Q: The target is a bacterial PqqD family protein, with this sequence: MSSPSTPAGRPSAPGKRYVARSKQVAARRLGDEVMIMVGSEATVYTLNEVAAAIWEEADGVTPLDEIVQQRICREFDVAPAAALEDALALVEELAGHGVLIVSDTPIAQNNPPAAPEKEPG

The starting binder is a nanobody: DVQLVESGGGSVQAGGSLRLSCAASGKTSGLYAMGWFRQAPGKEREGVAAGRVSGSSTYYADSVKGRFTVSLDNAENTVYLQMNSLKPEDTALYYCAARRSLGLLGLRPSEYDYWGQGTQVTVSS

In silico complex, binder last:
Amino acid sequence: MSSPSTPAGRPSAPGKRYVARSKQVAARRLGDEVMIMVGSEATVYTLNEVAAAIWEEADGVTPLDEIVQQRICREFDVAPAAALEDALALVEELAGHGVLIVSDTPIAQNNPPAAPEKEPG
Amino acid sequence: DVQLVESGGGSVQAGGSLRLSCAASGKTSGLYAMGWFRQAPGKEREGVAAGRVSGSSTYYADSVKGRFTVSLDNAENTVYLQMNSLKPEDTALYYCAARRSLGLLGLRPSEYDYWGQGTQVTVSS
């Protein structure tokens, strides 16, 4: 048995997704929307007010289903039954554009993201 | 800079089926979602169904779930609405709409930037 199947201290919540804002973007709020510019490209993405709220809550440690339930369904007129499924598709698309980072486990955001490399082993 | 043209409307008896089509032309790159809205005489425009242009995500009004299916042909920038088990309450002018902003699929008309002229669907009892 060459590897343990479960790392100690790691959350194991099947179906949970965690989202963090990419550090390789520039963001500017324009009214209720957020404009995202990715890297040095001229590509600009417009997040409407609901997606902007997900973007603002994307701290790497709050599960996406909690963001949807606690912020989006309560603050916007979005039906809960379909909202999480749609939110998963949205965050995957944003991750594909380099706007968000999506993971099955919490993403370390309270330290500098280079903490693993800046904490020499 | 996007034009939407609906087709496929008509008259059917209750229980029947129709398939609507909406072709987008012009500057269609960057469209995020397309969908269908309807307006019956004396009523406000209401959302029916929407789908993401990229991917397979869809969203439906409760009144049409299980009866209507929205689908998209990404290569042709065309959205379809398959309407089964039609009821007289489905009688309305059906509009195609499209939007560029990223977000959850919603059925609020204010989220959509481009609109077609509409195609009439009439369901008789």

How does it sit on the target?

A: All structures and binding changes here are computed predictions rather than measurements. Numbering runs sequentially along each chain, not by an antibody scheme.

CDR3 makes most of the contacts. Its L102 rests against target Y45 and L94 and forms backbone-to-backbone hydrogen bonds with T46 and N48. Binder L104 lies against target V50, D86, A87 and L90, binder L105 touches D86 and hydrogen-bonds to it through the backbone, and binder R108 makes a salt bridge with target E49. From CDR1, Y32 meets target E93, while R52 of CDR2 pairs with target D86 and touches A89.

Q: The first trial is L102I, at the leucine touching target Y45 and L94. Suppose I say it impairs predicted recognition. True?

A: True, so the starting design remains the current lead. Isoleucine keeps those contacts and the backbone bonds and adds target L47, but binder R52 and L105 lose their packing against target A89 and D86. Branching close to the backbone may fit this site less comfortably.

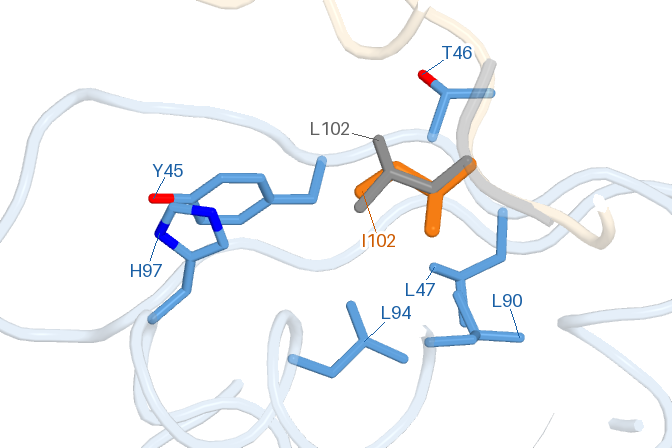
L102I is shown with the old side chain gray, the new one orange, and target residues including Y45, L47 and L94 blue. Only one of the repeated predictions is pictured each time, with dashes for its possible hydrogen bonds; the text follows the consensus of the predictions, so the two can differ.

Q: Binder G103 only grazes target N48, A51 and L90. Is G103A expected to bind worse?

A: Yes, far worse. The binder cannot be placed reliably, so there are no new contacts to read. The loop may have trouble accommodating a methyl group here.

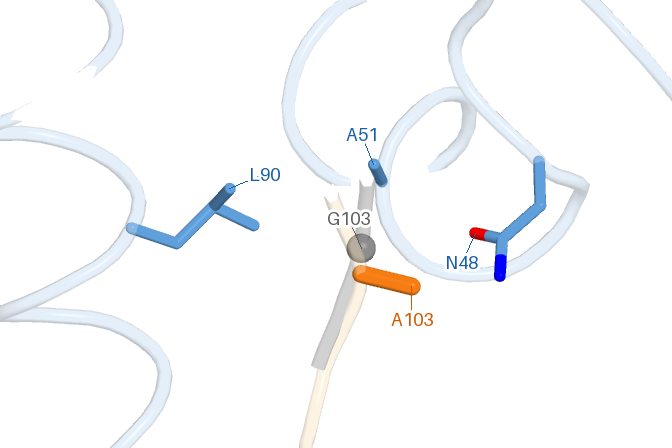
G103A is shown with target N48, A51 and L90.

Q: Back at the leucine beside target Y45 and L94, what would you anticipate from L102F?

A: A large predicted improvement, making this the current lead. Phenylalanine keeps the leucine's contacts and backbone bonds while also reaching target L47, L90, E93 and H97. Its broad ring probably fills a mostly hydrophobic pocket between strand and helix more completely.

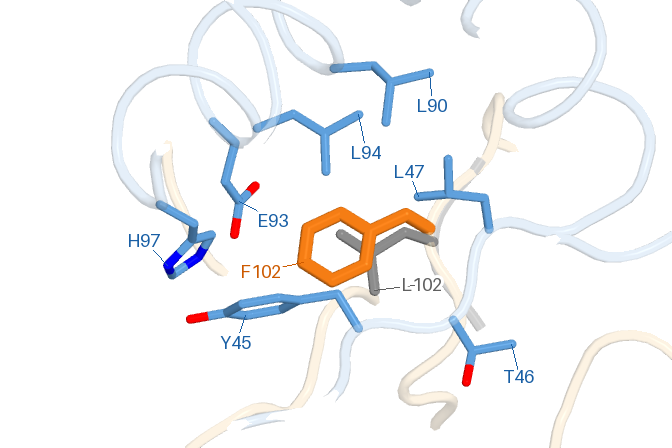
L102F is shown among target Y45, L47, L90, E93, L94 and H97.

Q: F102K puts lysine in place of the ring in that pocket. Does it favour binding or disfavour it?

A: It strongly disfavours predicted binding, and no dependable bound arrangement emerges. Losing the ring and bringing a charge among the target's leucines are both plausible costs.

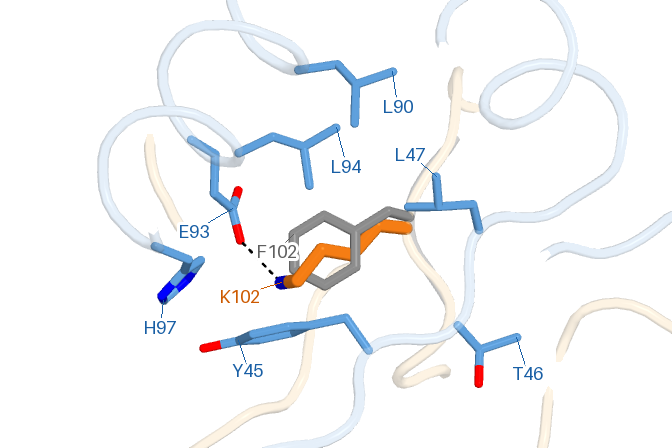
F102K is shown among target Y45, L47, L90, E93, L94 and H97.

Q: Consider S101G, at a serine resting on target T46. Does it raise, lower or preserve binding?

A: It lowers predicted binding sharply. Glycine hardly reaches T46, and its flexibility may also loosen the loop beside binder F102.

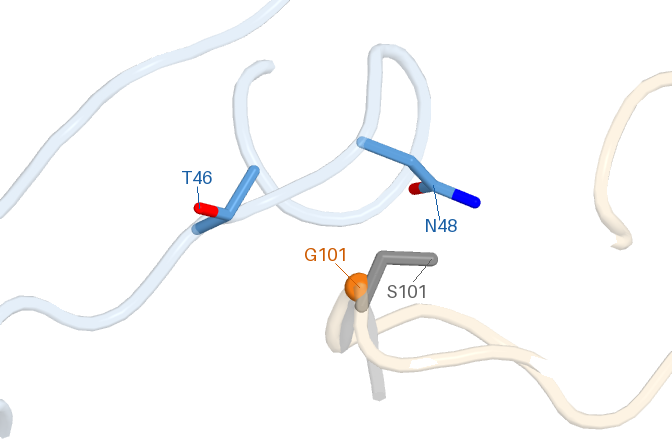
S101G is shown beside target T46 and N48.

Q: In the current lead, binder R108 has no consistent target contact. R108P would impair recognition: true?

A: Not true; predicted recognition improves, and L102F/R108P becomes the current lead. Proline has no consistent contact in this trial either, but binder E111 now touches and hydrogen-bonds to target N48. Proline's restricted backbone may help set the loop's shape.

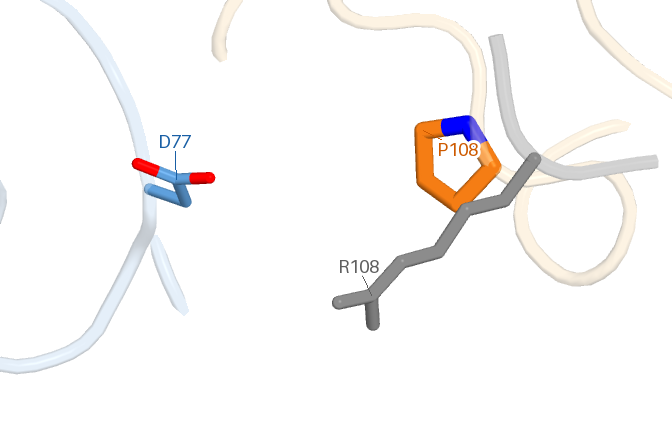
R108P is shown with target D77.

Q: F102I replaces the ring that spans target Y45, L47 and the helix around L94. Is it going to bind worse?

A: Yes, much worse in the prediction. The backbone bonds survive, but isoleucine misses target L90, E93 and H97, and new contacts elsewhere do not compensate. This suggests that the ring's reach toward the helix matters.

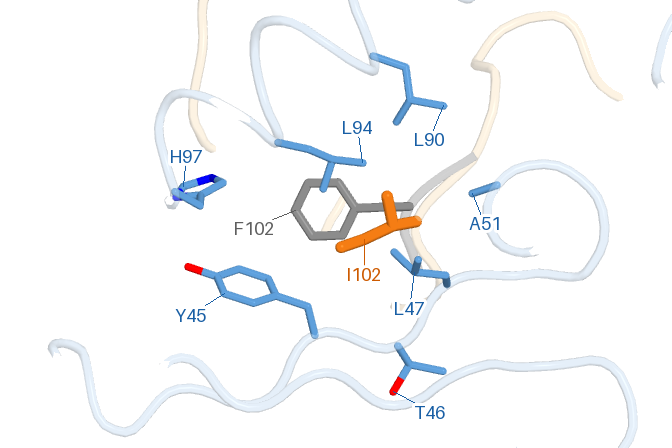
F102I is shown with target Y45, T46, L47, L90, L94 and H97.

Q: What would you anticipate from G103A on the current lead, where the glycine still skims target N48, A51 and L90?

A: Again, a steep predicted decline. Alanine contacts target N48, while binder E111 loses its packing there. Binder K65 gains a salt bridge to target E85, and binder S101 a hydrogen bond to target E33, so the contacts alone do not explain the drop.

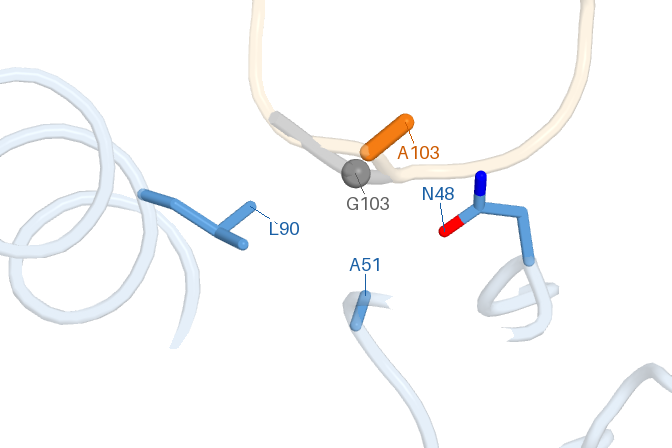
G103A is shown near target N48, A51 and L90.

Q: Does G103S, at that same lightly touching glycine, favour binding or disfavour it?

A: Neither, it seems: predicted binding is about level, and the current lead keeps glycine. Serine hydrogen-bonds to target N48, and binder Y32 gains a hydrogen bond to target E93. Since serine is larger than alanine, size alone cannot explain alanine's result. The hydroxyl's bond may repay the cost of adding a side chain.

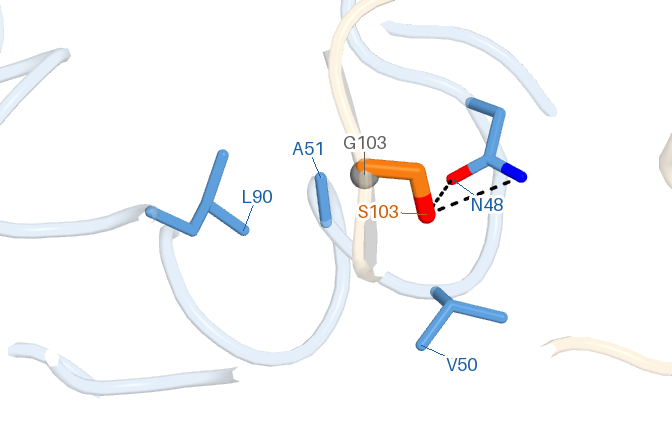
G103S is shown with target N48, V50, A51 and L90.

Q: Consider S54Y in CDR2, where the serine just brushes target E93. Does binding rise, fall or hold?

A: It is predicted to fall a long way. Tyrosine still only brushes E93, and binder E111 loses its packing on target N48. The added bulk gains no contact, though why it costs so much is unclear.

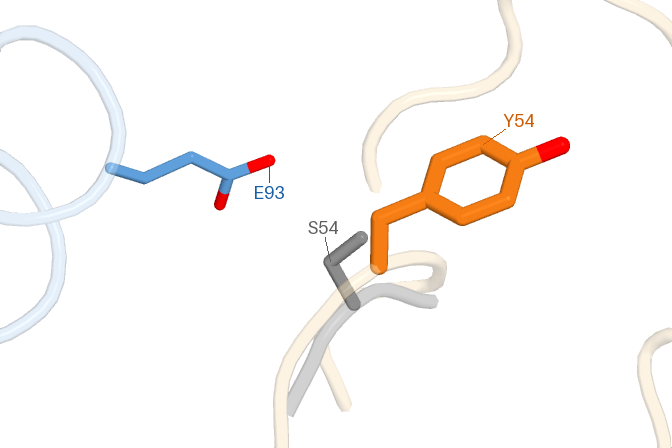
S54Y is shown beside target E93.

Q: Binder L105 hydrogen-bonds to target D86 through its backbone. L105Y would impair recognition: true?

A: True, and severely, according to the prediction. Tyrosine keeps the bond and even adds packing against D86, so the contacts offer no clear explanation.

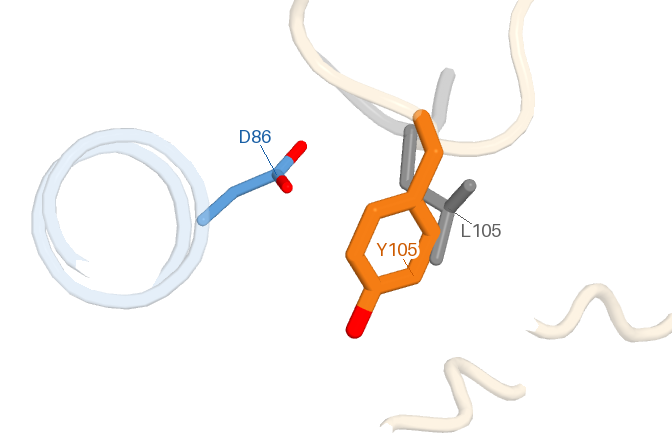
L105Y is shown beside target D86.

Q: S54G removes the side chain that brushes target E93. Is that variant expected to bind worse?

A: Yes, far worse. Glycine makes no lasting contact, binder Y32 stops packing against target E93, and binder R52 loses its salt bridge to target D86, although CDR3 gains some contacts. With tyrosine also faring badly, serine may be supporting a CDR2 shape that positions its neighbours.

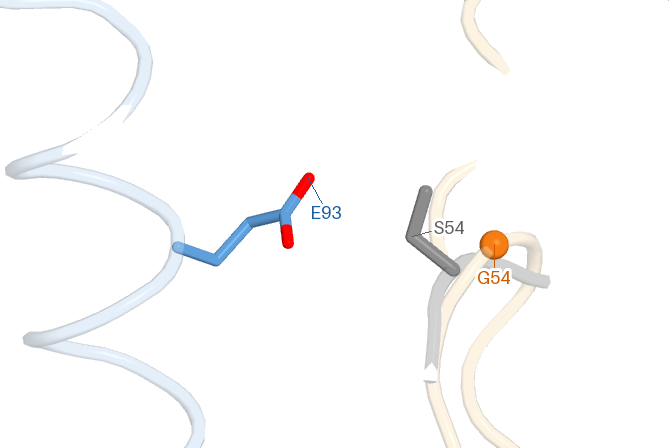
S54G is shown near target E93.

Q: Binder R99 makes only glancing contact with target N48. What would you anticipate from R99L?

A: An improvement in predicted binding, so R99L/L102F/R108P becomes the current lead. Leucine hardly touches N48 either. However, binder S101 now hydrogen-bonds to target E33 and rests against N48, binder Y32 trades packing for a hydrogen bond with target E93, and binder E111 lets go of N48. The benefit is probably indirect, through a resettling of the loop.

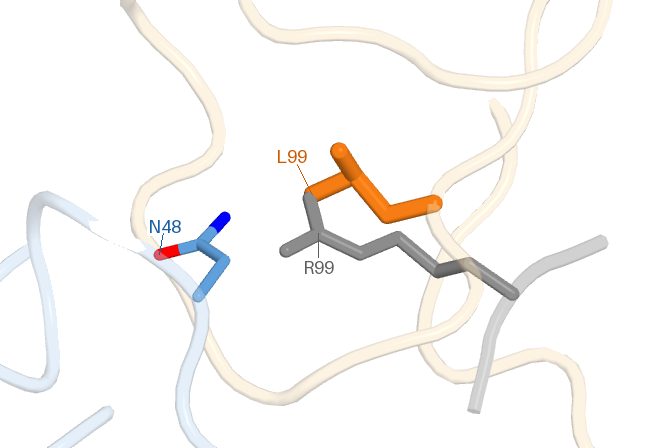
R99L is shown with target N48.

Q: L105D changes the leucine whose backbone bonds to target D86. Does it favour binding or disfavour it?

A: It heavily disfavours predicted binding, leaving no trustworthy placement of the binder. Aspartate might be repelled by D86. Since uncharged tyrosine also does poorly, leucine's shape or nonpolar character probably matters too.

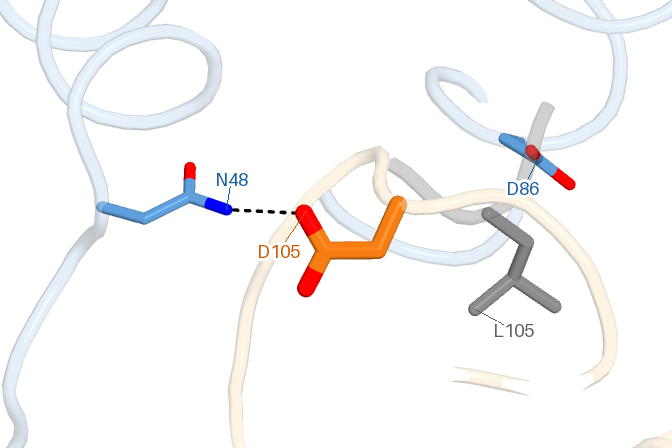
L105D is shown with target N48 and D86.

Q: Consider S57K, at a CDR2 serine that scarcely reaches target A89. Does it raise, lower or preserve binding?

A: It lowers predicted binding greatly. The lysine and binder R52 both settle against A89, but binder Y32 loses its hydrogen bond to target E93. The longer, charged side chain may disturb this edge of the interface.

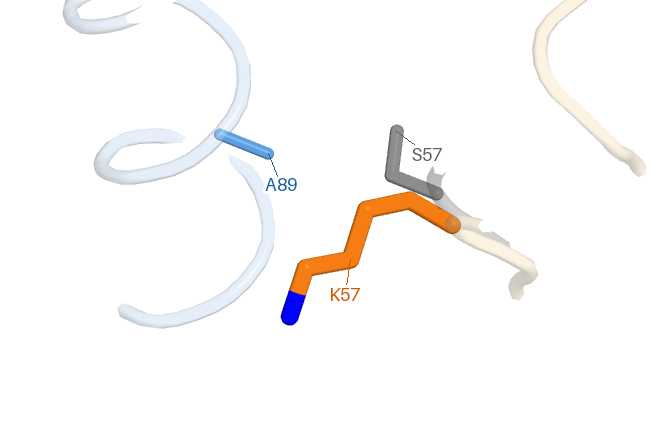
S57K is shown beside target A89.

Q: Which design comes out best overall?

A: R99L/L102F/R108P, which has a confidently modelled interface and is predicted to bind far better than the start. Its sequence is: DVQLVESGGGSVQAGGSLRLSCAASGKTSGLYAMGWFRQAPGKEREGVAAGRVSGSSTYYADSVKGRFTVSLDNAENTVYLQMNSLKPEDTALYYCAALRSFGLLGLPPSEYDYWGQGTQVTVSS

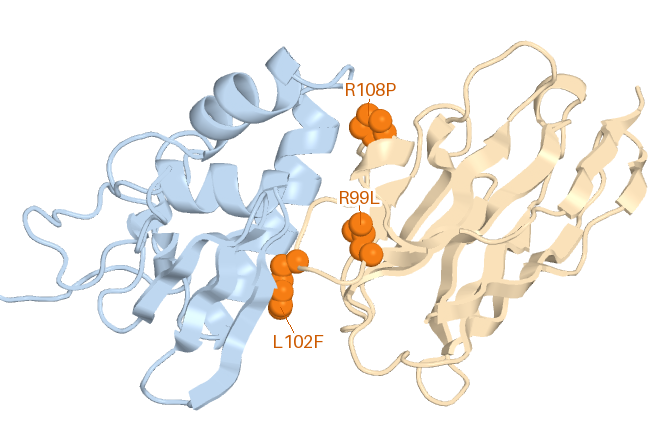
The whole final complex is shown with the target pale blue, the binder pale orange, and the side chains changed by R99L/L102F/R108P as orange spheres.

Q: What does this target want from a binder?

A: The predictions favour a CDR3 that pairs its backbone with target T46 and N48 and sets phenylalanine at binder position 102 between target Y45 and L47 and the helix bearing L90 and L94. Binder L104 and L107 extend the hydrophobic contact over target V50, while binder L107, P108 and E111 meet target F76.

Acidic target residues supply polar anchors. Target D86 engages binder R52 and the backbone of binder L105 and G106, target E33 engages binder R100 and S101, and target E93 engages binder Y32.

Within the binder, the predictions also favour leucine at 99 and proline at 108, probably for loop shape, along with keeping leucine at 105, serine at 54, 57 and 101, and glycine or serine at 103. They argue against isoleucine or lysine at 102, alanine at 103, glycine at 54 or 101, tyrosine at 54 or 105, aspartate at 105 and lysine at 57. Even a residue that hardly touches this target may not be free to change.